Substitutions in an antibody Fv modelled against a DUF2190 domain-containing protein

The target was a DUF2190 domain-containing protein: MSVSYEGIGQWAATFACGGVREGQVVKVSANGTVSGCEEGDRFCGMALAVSRDGTACTVALGGMVTAAYSGGTEPAAGWINLAADGNGGVAVVSAGGRSCLAVDVDSAARTVTFVL

The starting Fv, with heavy (H:) and light (L:) chains each numbered sequentially: VH: QVQLVQSGAEVKKPGSSVKVSCKASGGDLDNLRISWVRQAPGQGLEWMGWIKINNGTANYAQKFQGRVIITADESSNTAYMELNSLKSEDTAVYYCAKDSFVYDDYYPGRNVRFFDIWGQGTMVTVSS VL: DIVLTQTPLSLPVSLGDQASISCRSSQSVLEIFNKNQLHWYLQKPGQSPKLLIYKVSNRFSGVPDRFSGSGSGTDFTLKISRVEAEDLGVYFCSQKESPSSVTFGAGTKLELK

Co-folded model of the target and the binder:
């Protein structure tokens, strides 16, 4: 049995972008612009949709999102520190990143659902 | 080219702590990432963790979780490694190194990471 | 954890000899992405380590062409075609164990007979 987090309380805005794909964490790289993250970057949100020509994207800035995770440390439910993993997803880090409330971890799918 | 200069040698008692600094200067300091590596006398190299200077995000080797704290001061381009609860086996030279990358041609967007610039090393001696 | 096994631990040579240093990873061949994370460092006596070879076979800037790296799967080799006095020291291989973790081999000391 799974819990649905879709559509609950998301705050989103449109940004200019390049090379961003849906479902990846992003950072603000210039005024009004987001880009993909390097490993260890503090992400601002997650790309929900990308325009047909790839020049604009809708970014979730608040609410619950589900991201792929990687790295040696398994995310646990509760308060964890997350940073970008450099592959579009997230990883648990020892310090810094974002303090996020993880609400669901799917180890088989390697996804974590957390509050932005 | 980037240069890394570390703080001086230290002599410590068991149970105390040490904090080693690593100041980066010259070259391109944007998005600087520093790793810490130690070498006990006559021994090999042991990775301790990394930090991104610009945002303070750090990750530690499992062996040092709970004993090491790696921090940075972006305004001075300085990284710090603090090791607590020192034991005699922590006697080593502690290096900082610039943690650099190239892209993986096989998997675009993936980084291949290596240590291209090293500090001079800081000898930490733990003796009673 | 990945274990990197270097052989030999000590390699006595005469100047002008060819030298060959082996690094074997405990990681299986299914981790093909990790092969590109295999690098070689030289630590000369009294100095910090220096990068020689990155990504298995790429010479770092300023490294003479007498150094070459090769390997695949879990077996990697550093060769020196004609050993010079400045090449003496301890050679370390390294490999990334996970996205954020690094392991070093125990080292191979290249020294005069």
């Amino acid at each position: 049995m799974s819990v649905s987090y879709e559509g609950i309380g998301q705050w989103a805005a449109t940004f200019a972008c390049g090379g961003v794909r849906e479902g990846q964490v992003v950072k603000v790289s210039a005024n009004g612009t987001v880009s993909g993250c390097e490993e260890g970057d503090r992400f601002c949100g997650m790309a929900l949709a990308v325009s047909r020509d790839g020049t604009a994207c809708t970014v979730a800035l608040g609410g619950m999102v589900t991201a792929a995770y990687s790295g040696g440390t398994e995310p646990a439910a509760g308060w964890i520190n997350l940073a970008a993993d450099g592959n579009g997803g997230v990883a648990v880090v020892s310090a810094g990143g974002r303090s996020c409330l993880a609400v669901d971890v799917d180890s088989a799918a390697r996804t974590v659902t957390f509050v932005l | 080219q980037v240069q890394l200069v570390q703080s001086g040698a230290e002599v410590k008692k068991p149970g105390s702590s040490v904090k080693v600094s690593c100041k980066a200067s010259g070259g391109d300091l944007d998005n600087l990432r520093i790793s810490w590596v130690r070498q006990a006398p006559g021994q090999g190299l042991e990775w301790m963790g990394w930090i991104k200077i610009n945002n303070g995000t750090a990750n530690y080797a499992q062996k040092f979780q709970g004993r090491v704290i790696i921090t940075a001061d972006e305004s001075s381009n300085t990284a710090y490694m603090e090791l607590n609860s020192l034991k005699s086996e922590d006697t080593a030279v502690y290096y900082c190194a610039k943690d650099s990358f190239v892209y993986d041609d096989y998997y675009p967007g993936r980084n291949v990471r290596f240590f291209d610039i090293w500090g001079q090393g800081t000898m930490v001696t733990v003796s009673s | 954890d990945i274990v990197l096994t270097q052989t030999p631990l000590s390699l006595p040579v005469s100047l002008g000899d060819q030298a060959s240093i082996s690094c074997r990873s405990s990681q299986s061949v299914l981790e093909i992405f990790n092969k590109n994370q295999l690098h070689w460092y030289l630590q000369k006596p009294g100095q910090s380590p220096k990068l020689l070879i990155y990504k298995v076979s790429n010479r770092f800037s300023g490294v003479p062409d007498r150094f070459s790296g090769s390997g695949s799967g879990t077996d990697f080799t550093l060769k020196i075609s004609r050993v010079e006095a400045e090449d003496l020291g301890v050679y370390f291989c390294s490999q990334k164990e996970s996205p954020s973790s690094v392991t070093f081999g125990a080292g191979t000391k290249l020294e005069l007979k």

Every structure here was computed, and effects on binding were inferred from those models, not measured.

The first mutant changed H:valine 112 to isoleucine, at a CDR-H3 position with no consistent target contact. This was predicted to be neutral. H:Ile112 did not engage the target either, so its extra carbon presumably had nothing to add, and the starting design remained the parent.

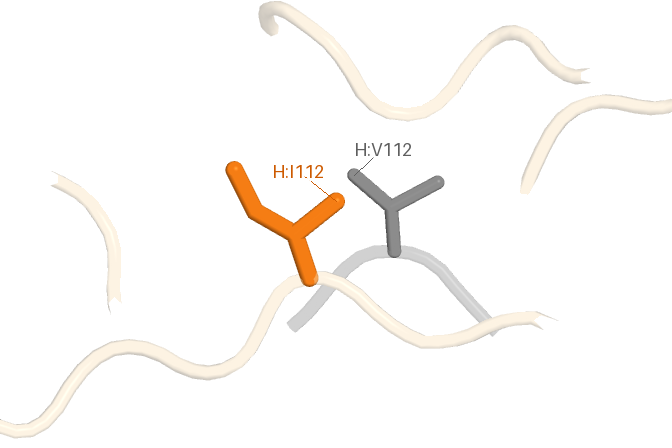
H:valine 112 to isoleucine, with no target residue near enough to draw; close-ups show old side chains in gray, new ones in orange and target residues in blue. Only one of the repeated predictions is pictured each time, with dashes for its possible hydrogen bonds; the text goes by what most predictions agree on, which may be fewer bonds.

Next came H:arginine 33 to asparagine in CDR-H1, with H:phenylalanine 101 to tryptophan and H:arginine 110 to lysine in CDR-H3. H:Arg33 had formed a salt bridge with the target's Glu39, while H:Phe101 and H:Arg110 only grazed its Glu38 and Asn87. Predicted binding hardly moved, and the parent stayed. All three new residues made only marginal contact. H:Trp50 gained packing against target Glu39, and L:Pro99 lost its packing against target Gly71. The salt bridge was apparently dispensable in this combination.

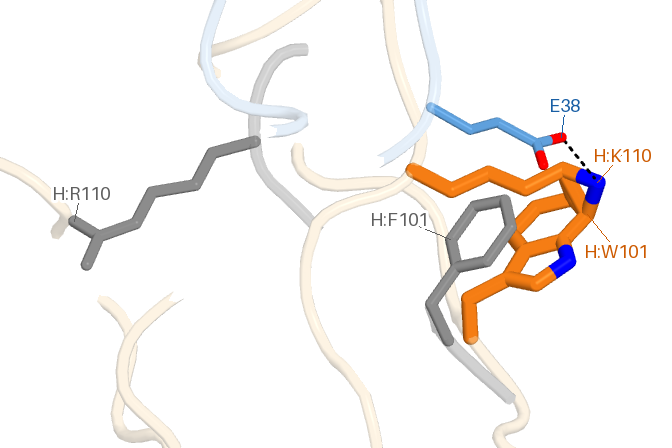
H:arginine 110 to lysine and H:phenylalanine 101 to tryptophan near target Glu38, with the old binder overlaid on the new pose.

Another mutant combined H:alanine 58 to phenylalanine and H:asparagine 59 to tyrosine in CDR-H2 with L:proline 99 to threonine in CDR-L3. H:Ala58 had paired backbone to backbone with target Ser94 and Ala95, H:Asn59 had hydrogen-bonded to the backbone and side chain of Ser94, and L:Pro99 had rested against target Gly71. The combination was predicted to be strongly deleterious, and no reliable complex emerged. Two aromatic rings may have crowded the close backbone pairing, though the proline's loss could also have mattered.

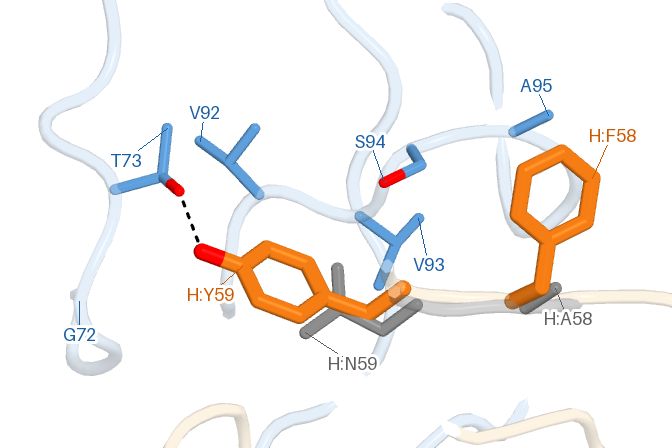
H:alanine 58 to phenylalanine and H:asparagine 59 to tyrosine, with target Gly72, Thr73 and Val92 to Ala95.

H:phenylalanine 101 to tyrosine was then paired with L:serine 98 to aspartate in CDR-L3. The phenylalanine had brushed target Glu38, and the serine had no lasting contact. This mutant was predicted to bind better and became the parent. H:Tyr101 still only brushed Glu38, but L:Asp98 hydrogen-bonded to target Asn87. A carboxylate is a good acceptor for an amide, although the pairing left the credit uncertain.

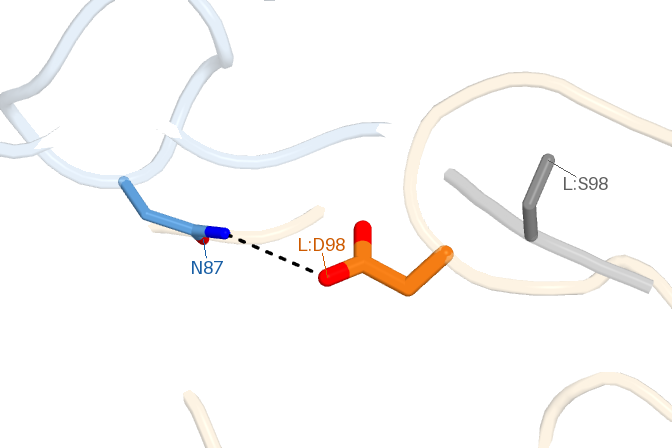
L:serine 98 to aspartate beside target Asn87.

In CDR-H2, H:threonine 57 to serine was tried with H:asparagine 59 to lysine. H:Thr57 had hydrogen-bonded to the backbones of target Gly40 and Gly97 and packed against Gly40 and Val93, while H:Asn59 held target Ser94. Much worse binding was predicted, with no trustworthy pose. Serine lacks threonine's methyl group and lysine cannot both donate and accept hydrogen bonds as an amide does, so either could have been responsible.

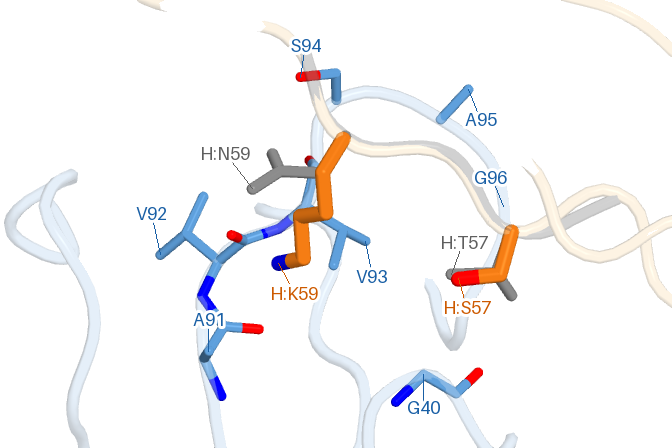
H:threonine 57 to serine and H:asparagine 59 to lysine, overlaid on the parent's pose, with target Gly40 and Ala91 to Gly96.

The following mutant carried H:glycine 56 to histidine, H:threonine 57 to serine and H:alanine 58 to methionine. H:Gly56 had skimmed target Ala95 and Gly96, H:Thr57 had bridged Gly40 and Gly97, and H:Ala58 had paired with the Ser94 and Ala95 backbone. The set was predicted to be severely deleterious, and the Fv could not be placed with confidence. Reshaping three consecutive residues probably spoiled the loop's close fit.

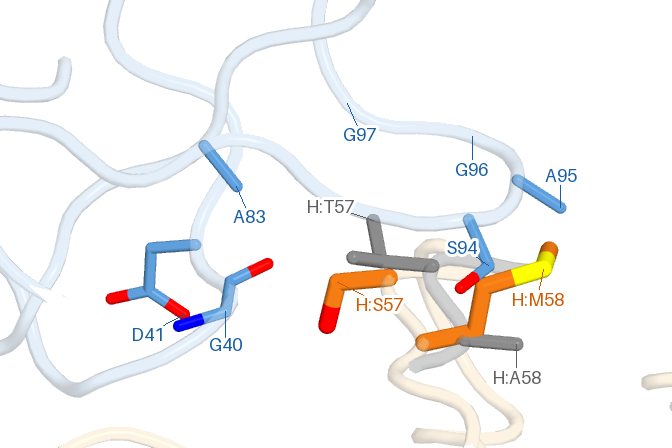
H:threonine 57 to serine and H:alanine 58 to methionine, overlaid on the parent's pose, with target Gly40, Asp41, Ala83 and Ser94 to Gly97.

H:glycine 56 to arginine went in with L:serine 100 to arginine in CDR-L3. The glycine had lightly touched target Ala95 and Gly96, and the serine Glu39, Gly71 and Gly72. The mutant was predicted to bind worse and was dropped. H:Arg56 stayed marginal, L:Arg100 packed against Gly71, and H:Tyr101 gained a hydrogen bond to target Glu38. These contacts did not explain the decline, although neither arginine found an acidic partner.

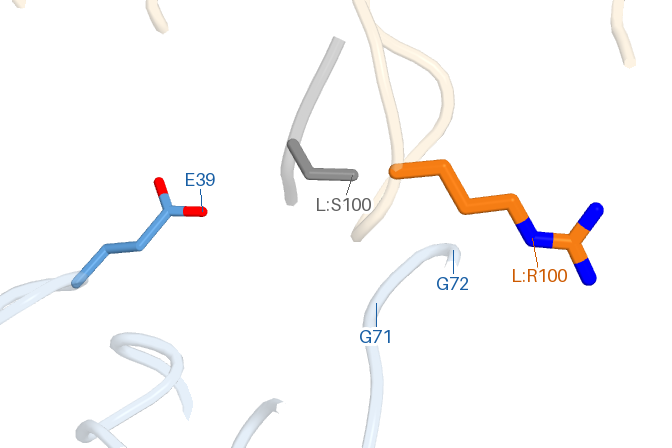
L:serine 100 to arginine, with target Glu39, Gly71 and Gly72.

L:aspartate 98 to isoleucine was tested alone, replacing the residue that hydrogen-bonded to target Asn87. The substitution was predicted to be neutral, so the aspartate stayed. L:Ile98 lost the bond and only grazed target Gly71. That suggested the bond was worth little and might not have accounted for the earlier gain.

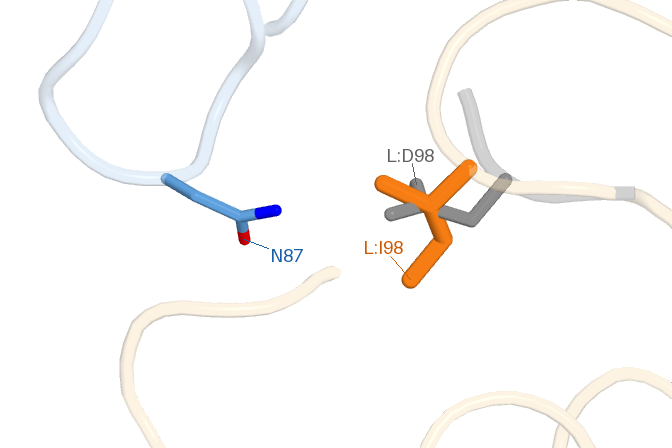
L:aspartate 98 to isoleucine beside target Asn87.

Then came H:arginine 33 to tyrosine and H:threonine 57 to tryptophan. The arginine had paired with target Glu39, and the threonine had contacted Gly40, Val93 and Gly97. Predicted binding was far worse, with no dependable pose. Losing the arginine had been tolerated before, so an oversized indole between the target's loops was a plausible cause, though the tyrosine's bulk could not be excluded.

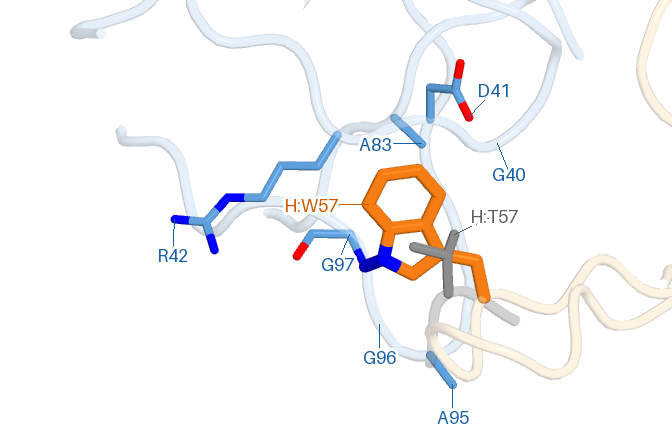
H:threonine 57 to tryptophan, with target Gly40 to Arg42, Ala83 and Ala95 to Gly97.

H:tryptophan 50 to threonine in CDR-H2 was combined with H:glycine 109 to tyrosine in CDR-H3. In this parent, the tryptophan lay lightly against target Glu39 and Gly40, and the glycine against Gly86. The pair was predicted to be highly deleterious and gave no convincing complex. Such light contacts did not explain so large a loss; the tryptophan may have supported neighbouring loops, or the glycine may have allowed a needed turn.

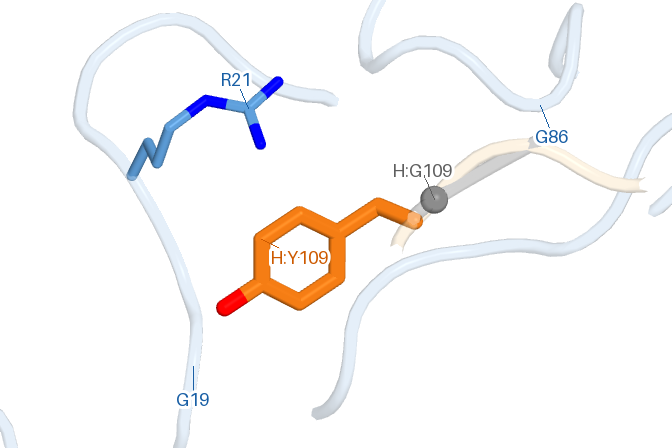
H:glycine 109 to tyrosine, with target Gly19, Arg21 and Gly86.

A triple mutant brought together H:lysine 52 to arginine and H:alanine 58 to glutamine in CDR-H2 with L:aspartate 98 to asparagine. H:Lys52 had packed against target Gly40 and formed a salt bridge with Asp41, H:Ala58 had paired with Ser94 and Ala95, and L:Asp98 had bonded to Asn87. It was predicted to bind much worse, and its placement was uncertain. Since L:98 had tolerated isoleucine, the larger CDR-H2 side chains were the likelier cause, even with the positive charge conserved.

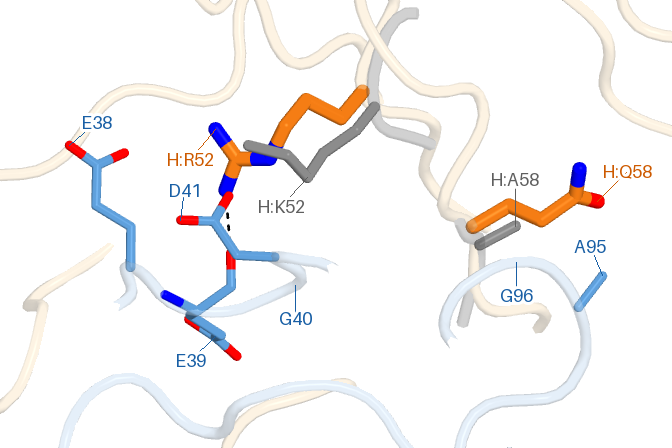
H:lysine 52 to arginine and H:alanine 58 to glutamine, with target Glu38 to Asp41, Ala95 and Gly96.

H:asparagine 59 to arginine, made alone, replaced the amide that hydrogen-bonded to target Ser94. This was predicted to be strongly deleterious, leaving no reliable pose. The position seemed to need a compact polar group against this uncharged stretch of the target, which would also fit the earlier mutants carrying tyrosine or lysine there.

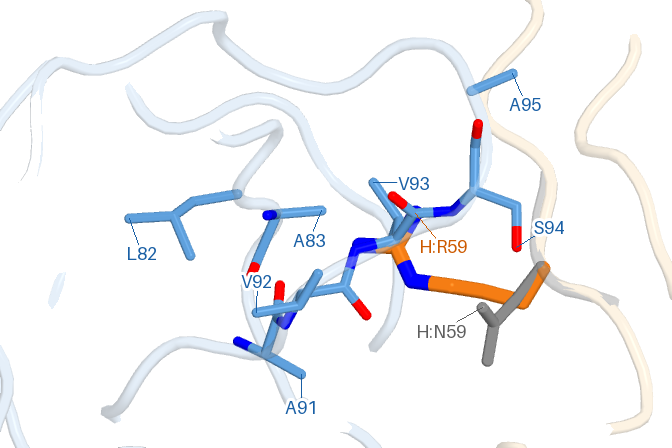
H:asparagine 59 to arginine, overlaid on the parent's pose, with target Leu82, Ala83 and Ala91 to Ala95.

H:asparagine 59 to arginine was also combined with H:glycine 56 to serine, altering both the bonds to target Ser94 and the light contact with Ala95 and Gly96. The prediction was for far worse binding, again without a credible complex. The arginine sufficed to explain this, so little was learned about the serine.

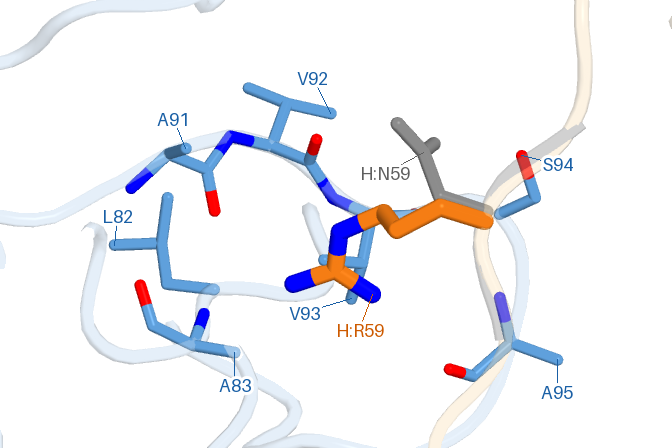
H:asparagine 59 to arginine in the double mutant, overlaid on the parent's pose, with target Leu82, Ala83 and Ala91 to Ala95.

H:asparagine 55 to serine in CDR-H2 was paired with H:tyrosine 103 to serine in CDR-H3. The asparagine had hydrogen-bonded to the backbone of target Gly40, and the tyrosine had no regular contact. The pair was predicted to be deleterious and was not kept. Yet H:Ser55 retained the Gly40 bond and added one from its own backbone to target Arg42, while H:Ser103 stayed out of contact. The contacts offered no explanation; the tyrosine may have helped shape its loop.

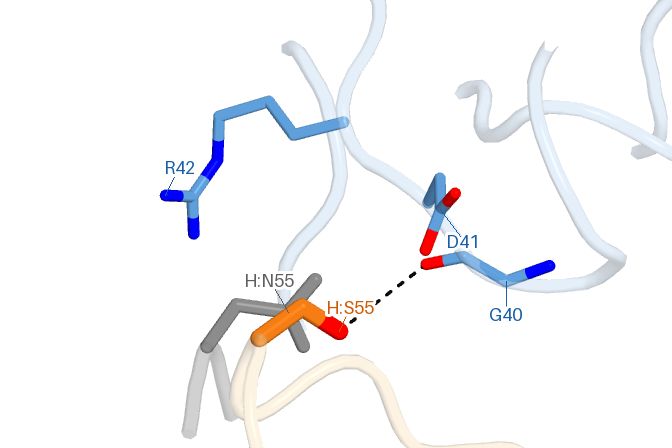
H:asparagine 55 to serine, with target Gly40, Asp41 and Arg42.

H:arginine 33 to lysine changed only the residue that formed a salt bridge with target Glu39. It was predicted to be beneficial, and this mutant became the parent. H:Lys33 kept the bridge, and H:Tyr101 now packed against and hydrogen-bonded to target Glu38. Meanwhile H:Thr57 lost its bond to target Gly40, and L:Pro99 its packing against Gly71. The slimmer cation may have let the Fv settle more closely on the two glutamates.

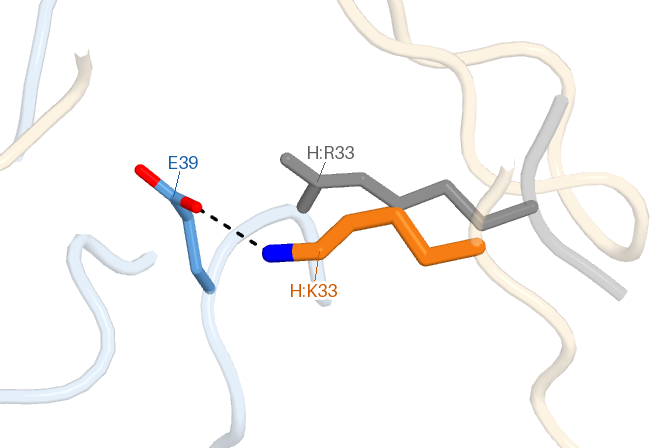
H:arginine 33 to lysine beside target Glu39.

H:threonine 57 to isoleucine followed, with L:phenylalanine 33 to tyrosine in CDR-L1. The threonine had packed against target Gly40 and Val93 and bonded to the Gly97 backbone, while the phenylalanine had no persistent contact. Better binding was predicted, and both were carried forward. H:Ile57 gave up the hydrogen bond but packed against target Arg42, Ala83, Val93, Gly96 and Gly97, whereas L:Tyr33 remained out of contact. Although not tested alone, isoleucine plausibly filled a space for which serine was too small and tryptophan too large.

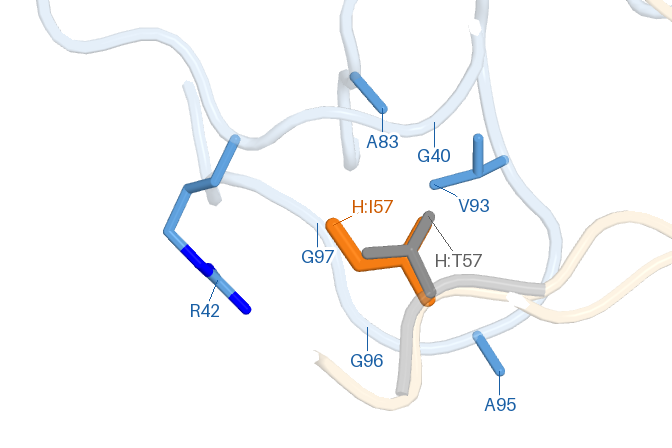
H:threonine 57 to isoleucine, with target Gly40, Arg42, Ala83, Val93 and Ala95 to Gly97.

H:isoleucine 53 to valine and H:asparagine 54 to aspartate in CDR-H2 were combined with L:valine 29 to leucine in CDR-L1. None of the old residues consistently touched the target. The mutant was predicted to bind better and replaced the parent. The new residues made no steady contact either, but H:Asn111 gained packing and a hydrogen bond with target Glu38, and L:Pro99 packed against target Ala91. H:Lys52 lost a salt bridge it had been making with Glu38. The effect was probably indirect, through loop positioning, and could not be assigned to one substitution.

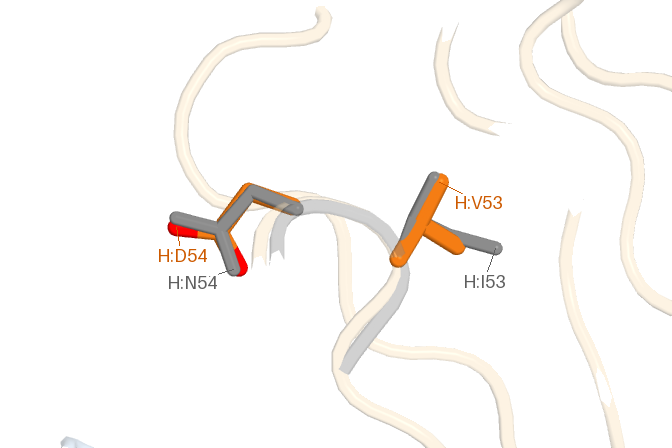
H:isoleucine 53 to valine and H:asparagine 54 to aspartate, with no target residue near enough to draw.

That mutant was the best overall, with a confidently modelled interface and far better predicted binding than the start. It carried H:Lys33, H:Val53, H:Asp54, H:Ile57, H:Tyr101, L:Leu29, L:Tyr33 and L:Asp98.

Its sequence was: VH: QVQLVQSGAEVKKPGSSVKVSCKASGGDLDNLKISWVRQAPGQGLEWMGWIKVDNGIANYAQKFQGRVIITADESSNTAYMELNSLKSEDTAVYYCAKDSYVYDDYYPGRNVRFFDIWGQGTMVTVSS VL: DIVLTQTPLSLPVSLGDQASISCRSSQSLLEIYNKNQLHWYLQKPGQSPKLLIYKVSNRFSGVPDRFSGSGSGTDFTLKISRVEAEDLGVYFCSQKEDPSSVTFGAGTKLELK

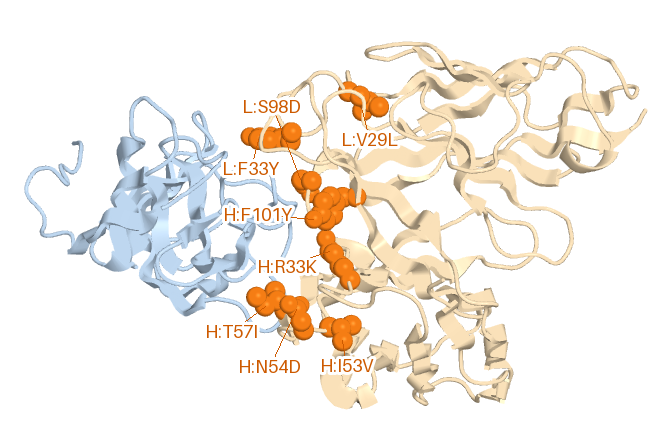
The whole final complex, with the target pale blue, the binder pale orange and side chains that differ from the start as orange spheres.

For this target, the predictions favored a closely fitted CDR-H2 along the Val93 to Gly97 stretch. That meant a medium, branched hydrophobic residue at H:57, the small H:Ala58 pairing through its backbone, and the compact amide of H:Asn59 bonding to target Ser94, which framework H:Tyr60 and H:Gln65 also held.

The target's acidic loop was best met by cations and hydrogen-bond donors. In the final model, H:Lys33 and L:Lys96 paired with its Glu39, H:Lys52 with Asp41, and H:Arg113 with Glu38, where H:Tyr101 and H:Asn111 also packed. H:Trp50 and H:Asn55 contacted target Gly40. CDR-L3 met target Gly71, Gly72 and Ala91 through L:Asp98, L:Pro99 and L:Ser100, with L:98 appearing tolerant.

The predictions argued most clearly against arginine at H:59. With less certainty, since those substitutions came in groups, they disfavored other large residues at H:58 and H:59, serine or tryptophan at H:57, added arginines at H:56 and L:100, and replacing H:Trp50 or H:Gly109.